# Mutating a nanobody against a Drosophila TsetseEP domain protein

Target, the Drosophila TsetseEP domain-containing protein: MWRLVLLLSILQSAYTNPITPCEKLHTVMVLEITAFTKKALNEGVELLQRVIDNAELLELSDIDRIMLEQFAEFIESRRHAVDSEELSDLLEELVELLDLEDVSQELDECENPVAKLLRQYGFDTFEKNLEKQLRTFIERTEYHVEAYLKRQYAKDSEMPTWFTEFQKENDIERKYLMFLEVLENIDC

Starting nanobody, numbered sequentially along the chain: QVQLQESGGGLVQAGGSLRLSCAAAGRTDIIGSTGWFRQAPGKEREFVGTMNRVRGKAYYADSVKGRFIISRDNAKNTVYLQMNSLKPEDTAVYYCAARERGLYPSNRYTYWGQGTQVTVSS

Modelled complex:
Amino acid sequence: MWRLVLLLSILQSAYTNPITPCEKLHTVMVLEITAFTKKALNEGVELLQRVIDNAELLELSDIDRIMLEQFAEFIESRRHAVDSEELSDLLEELVELLDLEDVSQELDECENPVAKLLRQYGFDTFEKNLEKQLRTFIERTEYHVEAYLKRQYAKDSEMPTWFTEFQKENDIERKYLMFLEVLENIDC
Amino acid sequence: QVQLQESGGGLVQAGGSLRLSCAAAGRTDIIGSTGWFRQAPGKEREFVGTMNRVRGKAYYADSVKGRFIISRDNAKNTVYLQMNSLKPEDTAVYYCAARERGLYPSNRYTYWGQGTQVTVSS
């Protein structure tokens, strides 16, 4: 009911106060980041849950228990997150959790059972999927912004300059941060 | 890009307290989680605690849990380490370190301070 009421309110506003091209672009950008982050977060939560479930049979060190507590707390935080900013922040936190410094696997991978469980239960697949999803998000963003700029007749905004710099950037993680910055600063 | 500077170290008697500060300058908008590490003479650097950017939740190594408290002041771009009930075993050089924000495959703290000496006498 409340989702339908919200949608009807948006449609009513569009008929009485037409949605500008800038407002349409902002909406599309929010939808794209939301879809990307939800998919990545849901896959990450599934990975963390598999590790928790399969760690119950192991003799755990204090460090291992701390890591599993952090995973459980993260899963709970994900359940309550709703808007795109919360979701993006949680995705950054998830990546930080998976990269805990004391679990560096390059030197002593065999002696960290939580890191071993992460790899066994799909960490490599998660990482590969995250990169693919990020590349898809970047491509869809470029498509939408380019289409917007081709249809925009007044050129007083900062969007064309930002987009030129966005297209020049080769690092997809830098592109992600550039997207978050422009999304926060769009002024329609 | 990001510069971190520790302060607040010194000499203290066992059972005493110190508060360390880690002030960030430069591109503070790209800072993710911030952590504290320490290194005693002849030992490897060890993790003390970290505070994530988003929720400001702090996590501690077992050796300091209940005695050390990480806090932050976002207006000053400063993270603190309150060290209570200090023991001679806490004697070390203390470093703050920060990760960059983002969705990166790197698993390292990129920015490190110079370190500040904490000495706990018997």
């Amino acid at each position: 009911m409340w989702r339908l009421v919200l949608l009807l309110s948006i449609l009513q506003s569009a008929y009485t106060n037409p949605i500008t091209p800038c407002e349409k672009l902002h909406t599309v950008m929010v939808l794209e980041i939301t879809a990307f982050t939800k998919k990545a977060l849901n896959e990450g939560v599934e990975l963390l849950q598999r590790v928790i479930d399969n760690a119950e049979l192991l003799e755990l060190s204090d460090i291992d228990r701390i890591m599993l507590e952090q995973f459980a707390e993260f899963i709970e935080s994900r359940r309550h997150a709703v808007d795109s900013e919360e979701l993006s922040d949680l995705l950054e936190e998830l990546v930080e959790l998976l990269d805990l410094e004391d679990v560096s696997q390059e030197l002593d991978e065999c002696e960290n059972p939580v890191a071993k469980l992460l790899r066994q239960y799909g960490f490599d697949t998660f990482e590969k999927n995250l990169e693919k999803q990020l590349r898809t998000f970047i491509e869809r963003t470029e498509y939408h912004v380019e289409a917007y700029l081709k249809r925009q007749y007044a050129k007083d905004s900062e969007m064309p300059t930002w987009f030129t710099e966005f297209q020049k950037e080769n690092d997809i993680e830098r592109k992600y941060l550039m997207f978050l910055e422009v999304l926060e600063n769009i002024d329609c | 890009q990001v510069q971190l500077q520790e302060s607040g170290g010194g000499l203290v008697q066992a059972g005493g307290s110190l508060r360390l500060s880690c002030a960030a300058a430069g591109r503070t908008d790209i800072i993710g989680s911030t952590g504290w590490f320490r290194q005693a003479p002849g030992k490897e650097r060890e993790f003390v605690g970290t505070m994530n950017r988003v929720r400001g939740k702090a996590y501690y190594a077992d050796s300091v849990k209940g005695r050390f408290i990480i806090s932050r002041d976002n207006a000053k771009n400063t993270v603190y380490l309150q060290m209570n009930s200090l023991k001679p075993e806490d004697t070390a050089v203390y470093y703050c370190a920060a990760r960059e924000r983002g969705l990166y495959p790197s698993n390292r703290y990129t920015y490190w301070g110079q370190g500040t000496q904490v000495t706990v006498s018997s």

All structures and binding changes below are a computer model's predictions, not measurements.

## Mutant 1

N52Q altered a CDR2 residue hydrogen-bonded to target E93. In CDR3, Y104F changed a tyrosine lying against target E173, and P105F replaced a proline that only grazed the surface.

The mutant ranked far higher and became the parent. F105 nestled among target V95, L98, F123 and F126, F104 added target E131, L134 and I172, and Q52 bonded to the E93 backbone. Burial of hydrophobic surface probably helped, although no mutation was tested alone.

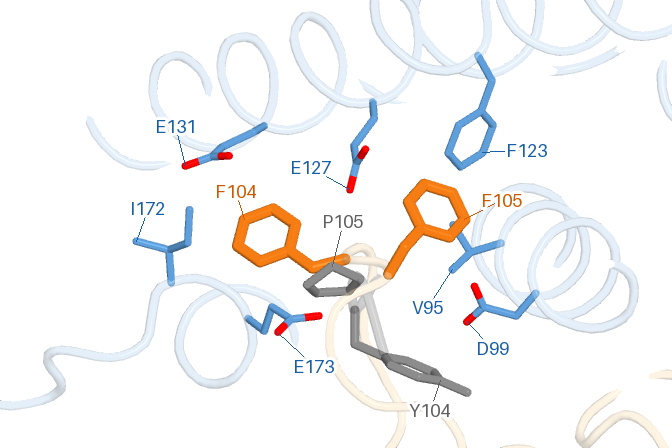
P105F and Y104F, with old side chains gray, new ones orange, and target residues including V95, F123 and I172 blue. Throughout, dashed lines are the polar contacts of just the one model drawn; the description keeps to bonds found in a majority of the models.

## Mutant 2

V54K and Y59L changed CDR2, where valine touched target D89 and E93 and tyrosine hydrogen-bonded to target Q70. G102Q enlarged a CDR3 glycine near target V95 and E173.

The set was predicted to be strongly deleterious. K54 formed a salt bridge with D89 and Q102 bonded to target D99, but L59 lost Q70. That loss, or strain from replacing glycine, may have outweighed the gains.

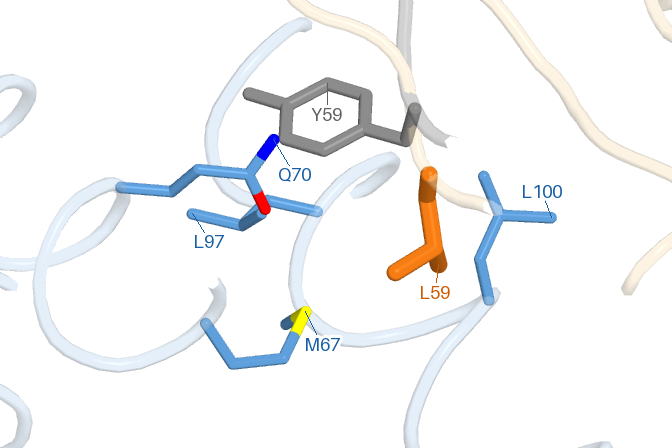
Y59L beside target M67, Q70, L97 and L100.

## Mutant 3

S33Y, R55H and L103K spanned all three CDRs. S33 had a backbone hydrogen bond with target E96, R55 paired with target E93, and L103 occupied a pocket lined by target F36, L91, L134 and Y176.

The calculation heavily disfavored this mutant and could not place it reliably. Putting a charged lysine in a hydrophobic pocket was one plausible cost.

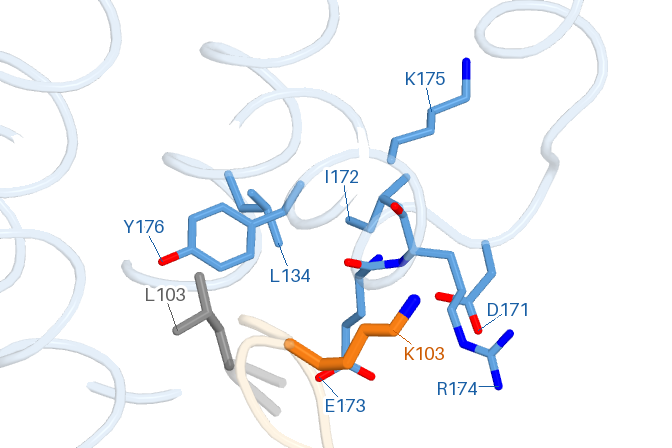
L103K overlaid on the parent's pose, near target L134, E173 and Y176.

## Mutant 4

T50S, R55F and Y59R all fell in CDR2. T50 and Y59 had rested against target L100, while R55 bonded to target S77 and E93.

Binding was predicted to weaken greatly. No dependable complex emerged, so loss of the arginine's polar bonds is only a possible cause.

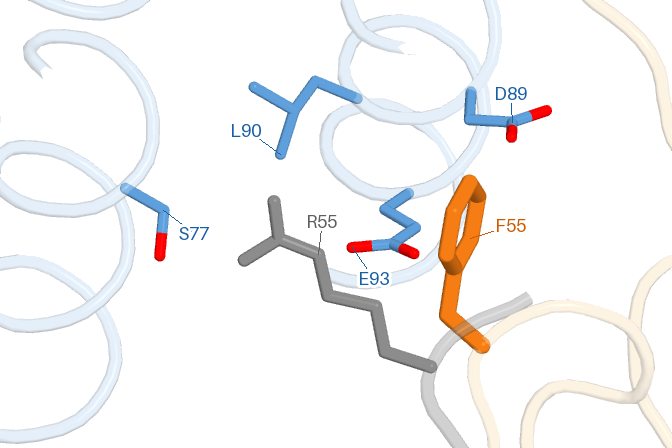
R55F superimposed on the parent's pose, near target S77, L90 and E93.

## Mutant 5

R53L in CDR2 removed salt bridges to target D89 and E92, and R99S in CDR3 removed one to target D99. L103F enlarged the pocket leucine.

This mutant ranked far lower, and its placement was uncertain. Shedding positive charge probably suited the acidic surface poorly, and phenylalanine may have crowded the pocket.

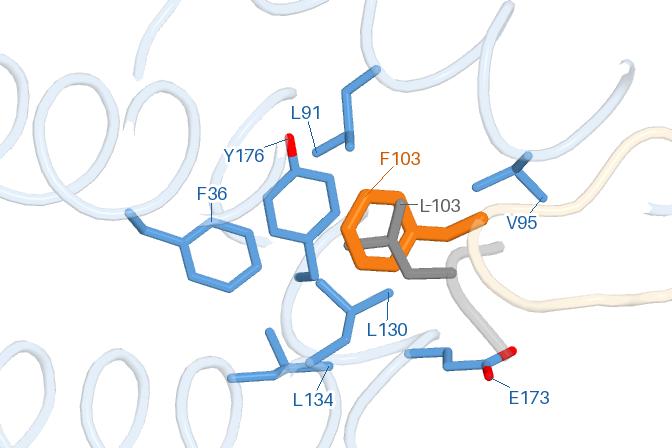
L103F among target F36, L91, L134 and Y176.

## Mutant 6

R53L again removed the bridges to target D89 and E92, while L103P and F105P replaced CDR3 residues contacting target F36 and F126, respectively.

The combination was predicted to be very harmful and gave no trustworthy structure. Prolines could have both reduced hydrophobic contact and distorted the loop.

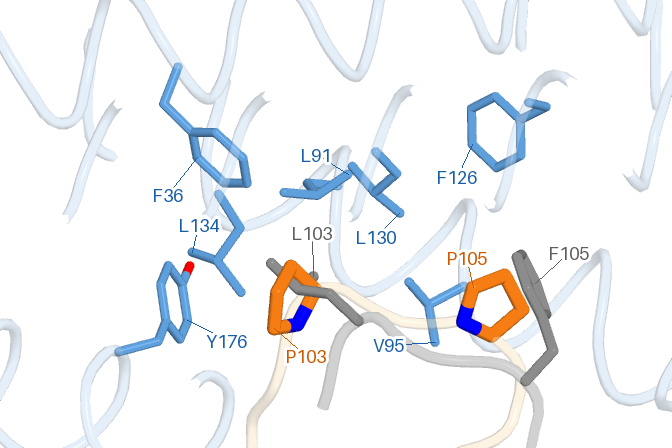
L103P and F105P with target F36, L91, V95 and F126.

## Mutant 7

G102P replaced the flexible glycine near target V95, and F105H changed the ring lying against target L98 and F123.

The pair was strongly disfavored, leaving the binding geometry unresolved. Proline restricts the backbone and histidine is more polar than phenylalanine, so either might have unseated CDR3.

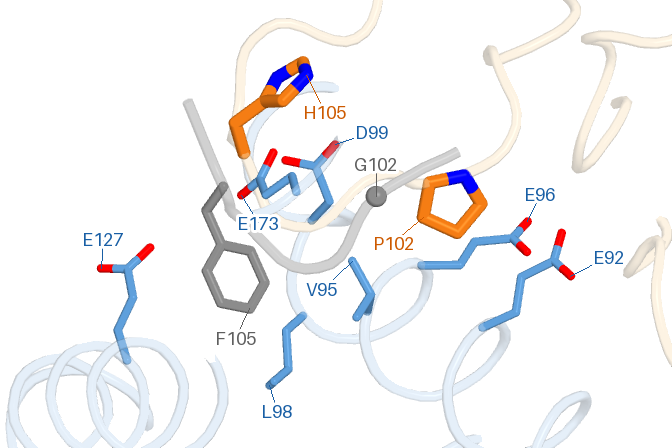
G102P and F105H near target V95, L98, D99 and E173.

## Mutant 8

T50V removed a hydroxyl from a residue touching target L100, and G102I added bulk where glycine had skimmed target V95 and E173.

A large loss of binding was predicted. V50 kept its contact and I102 met target V95, E96 and D99, but the nanobody shifted, losing bonds made by its S33, Q52 and R53. The branched isoleucine may not have fitted the parent's arrangement.

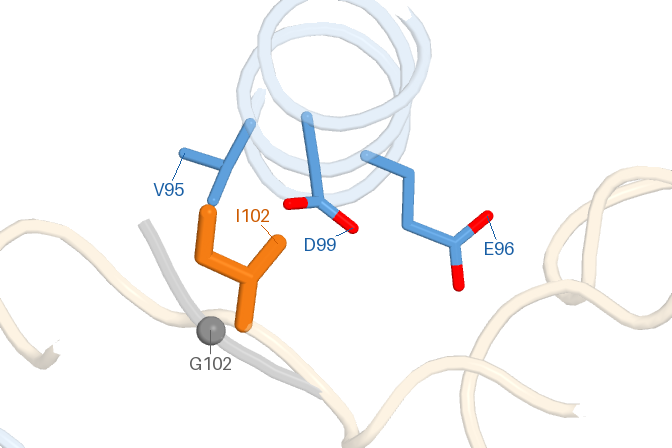
G102I beside target V95, E96 and D99, with the parent overlaid on the new pose.

## Mutant 9

R53K and R99N replaced arginines that bridged to target D89, E92 and D99. V54A trimmed the valine touching D89 and E93.

The mutant ranked well below the parent, with no reliable docking. Asparagine cannot form a salt bridge and lysine has less reach than arginine, which may have loosened the hold on the acidic helix.

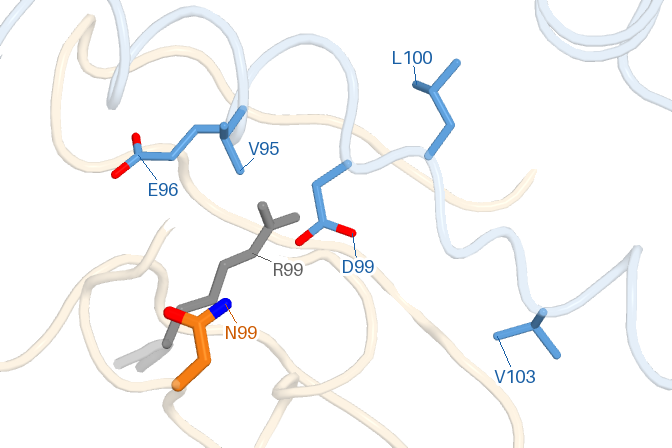
R99N near target V95, E96 and D99.

## Mutant 10

Y59G removed the ring beside target Q70, R101Y replaced a CDR3 arginine paired with target E92, and L103S shortened the pocket leucine.

Together they were predicted to be highly deleterious. In a shifted pose, Y101 bonded to target D89, but G59 made no lasting contact and S103 scarcely reached the target. Emptying the pocket probably contributed.

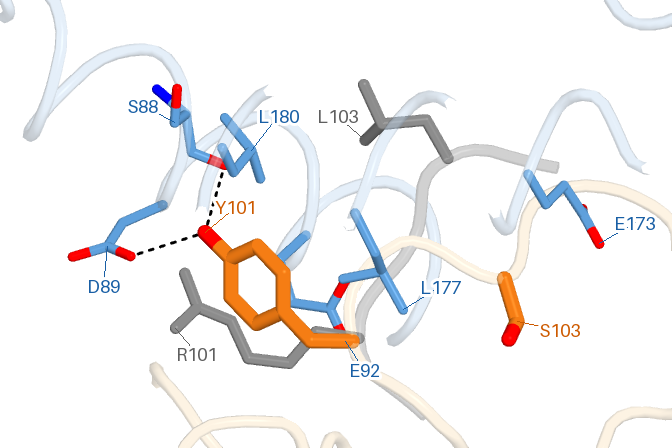
L103S and R101Y near target D89, E92 and E173, with the parent overlaid on the new pose.

## Mutant 11

S33T added a methyl group to the CDR1 serine bonded to target E96. F105Y added a hydroxyl to the ring contacting target V95, L98, F123 and F126.

The calculation strongly disfavored the pair. The nanobody moved, T33 lost the E96 bond, and Y105 left the hydrophobic patch to hydrogen-bond with target E101. The cost of burying a hydroxyl could explain this, though S33T may share responsibility.

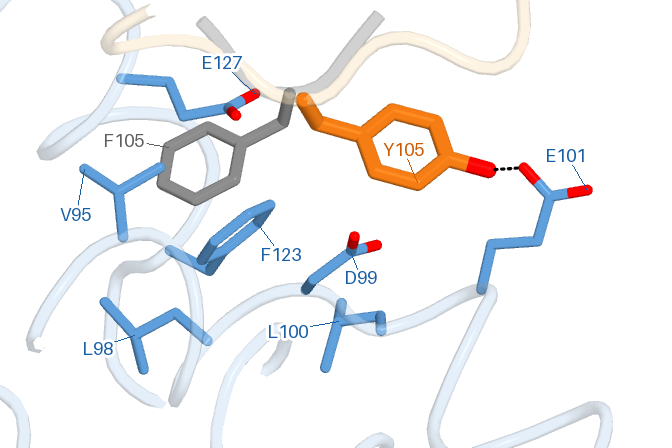
F105Y with target L98, D99, E101 and F123.

## Mutant 12

R27G removed a CDR1 charge close to the like-charged target R174. F104V shrank the ring touching target E131, L134, I172 and E173.

The changes were predicted to be roughly neutral. G27 made no persistent contact, and V104 kept only E173, including the backbone hydrogen bond. The ring may be dispensable, or relief of repulsion may have offset its loss. Neither mutation was carried forward.

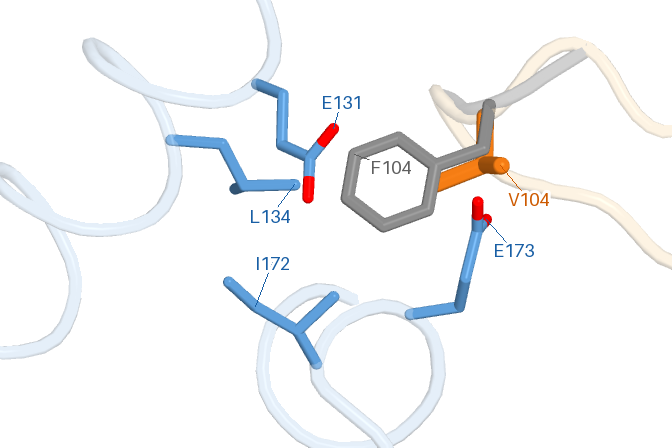
F104V beside target E131, L134, I172 and E173.

## Mutant 13

R55F and Y59M replaced the CDR2 side chains that made polar bonds to target S77, E93 and Q70.

This mutant ranked lower. F55 lay against target L90 and E93, and M59 against target M67 and L100. Nonpolar contact apparently did not repay the lost salt bridge and hydrogen bonds.

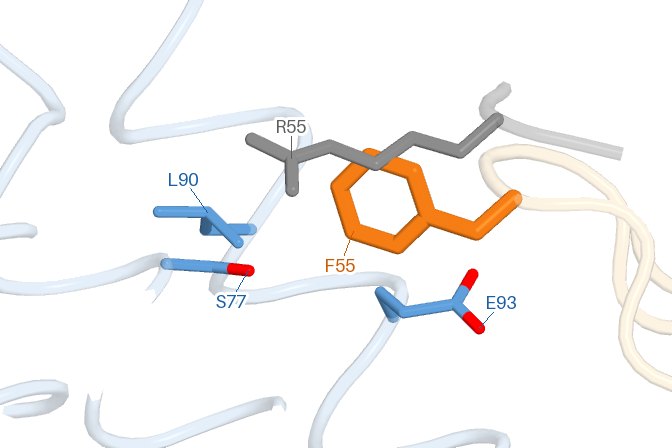
R55F beside target S77, L90 and E93.

## Mutant 14

In CDR3, R101E reversed the charge paired with target E92, F104R replaced the ring beside target I172, and R108F changed a residue touching target D102.

Binding was predicted to weaken. R104 gained salt bridges to target D171 and E173, and F108 made a backbone hydrogen bond with target D99. However, E101 now faced the like-charged E92, a likely penalty.

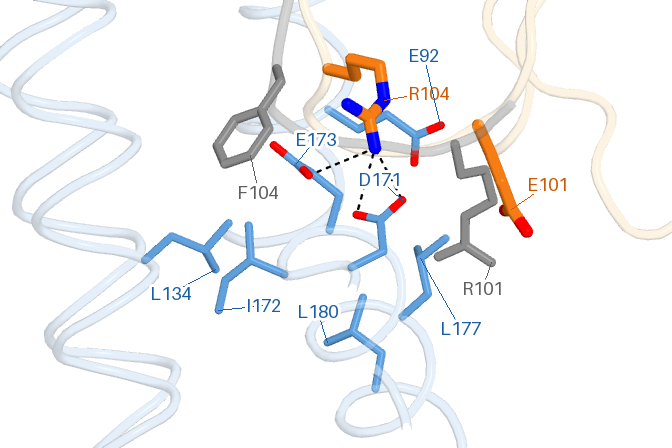
F104R and R101E near target E92, D171, E173 and L177.

## Mutant 15

R99K exchanged the arginine bonded to target E96 and D99 for lysine. F105W enlarged the ring on the patch around target L98 and F126.

The pair was predicted to be beneficial, and this mutant became the parent. K99 bridged to target D99 and D102. W105 kept the patch, reached target L130 and hydrogen-bonded to the backbone of target V95 and L98. The pose shifted, moving the nanobody's Q52 from target E93 to E96. Tryptophan's broad ring and NH donor plausibly suit this site, but lysine may also have contributed.

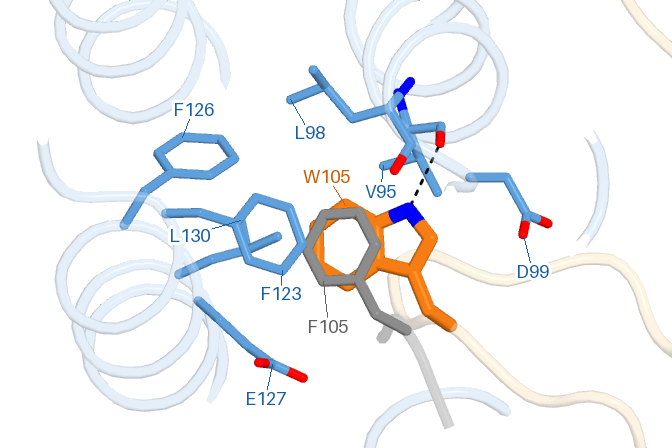
F105W among target V95, L98, F123, F126 and L130.

## Mutant 16

W105P restored the starting proline at the hydrophobic patch, and N107L changed a CDR3 residue touching target E101.

The mutant ranked far below its new parent. L107 still touched E101, whereas P105 only brushed the patch, making loss of the tryptophan the likelier cause.

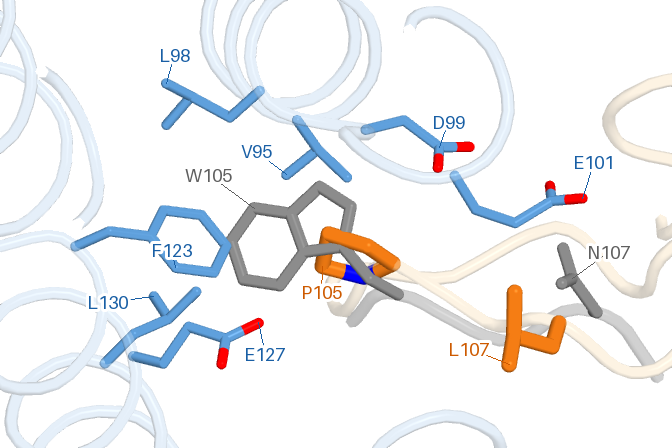
W105P and N107L near target V95, L98, E101 and F123.

## Mutant 17

R27Y changed a CDR1 residue that now lacked a stable partner, and R53W replaced the arginine bonded to target E92 and E96.

These mutations were predicted to be severely harmful, and no credible complex was obtained. Trading a salt bridge for a bulky ring may have disrupted CDR2.

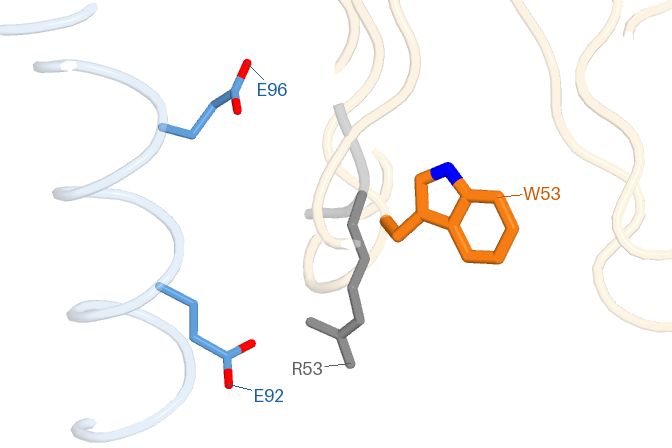
R53W beside target E92 and E96.

## Mutant 18

R55S shortened an arginine that lay along target E93, E96 and L97 and bonded to Q70. R101Y removed a bridge to target E92, and G102L enlarged the glycine near target V95.

The calculation disfavored the set by a wide margin. Without a reliable structure, lost charge pairing and loop crowding remain conjectures.

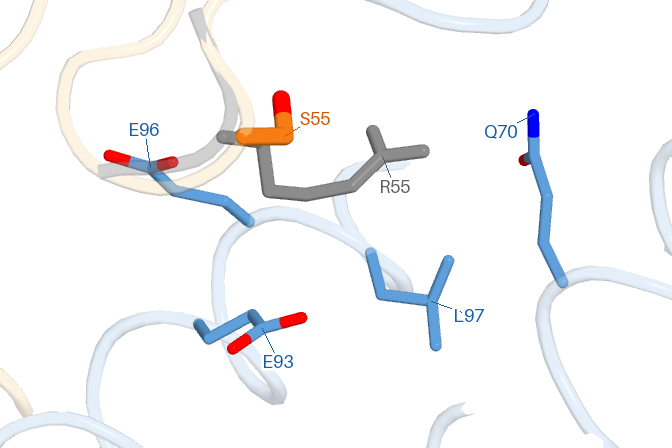
R55S placed on the parent's pose, near target Q70, E93, E96 and L97.

## The resulting design

Mutant 15 was the best design, carrying N52Q, R99K, Y104F and P105W relative to the start. It ranked far above the starting nanobody, and its interface was predicted with confidence.

Final sequence: QVQLQESGGGLVQAGGSLRLSCAAAGRTDIIGSTGWFRQAPGKEREFVGTMQRVRGKAYYADSVKGRFIISRDNAKNTVYLQMNSLKPEDTAVYYCAAKERGLFWSNRYTYWGQGTQVTVSS

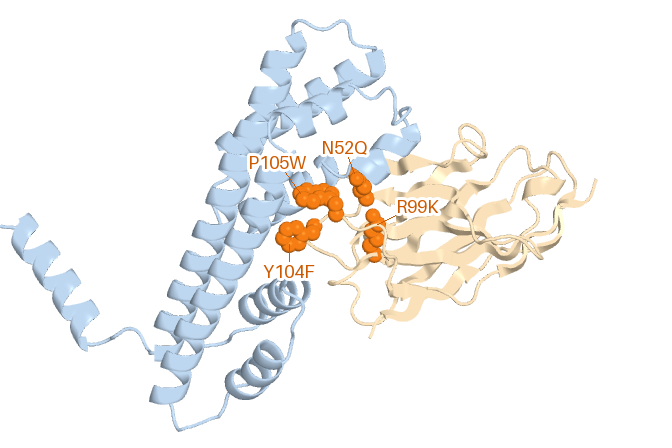
The final complex, with the target pale blue, the nanobody pale orange and side chains that differ from the start as orange spheres.

## What the predictions favor

The predictions favor a hydrophobic CDR3 tip flanked by positive charge. Leucine at nanobody position 103 fills the pocket of target F36, L91, L134 and Y176. A large aromatic at 105, tryptophan in the best design, covers target V95, L98, F123 and F126. Position 104 appears more tolerant, since valine also kept the backbone bond to target E173.

Around this tip, the nanobody's R53, K99 and R101 pair with target E92, D99 and D102, while its Q52, R55 and Y59 add hydrogen bonds and packing.

The calculations argue against removing or reversing those positive charges, replacing G102 or L103, or putting proline, histidine or tyrosine at 105. Because every mutant combined mutations, these preferences for individual positions remain inferences.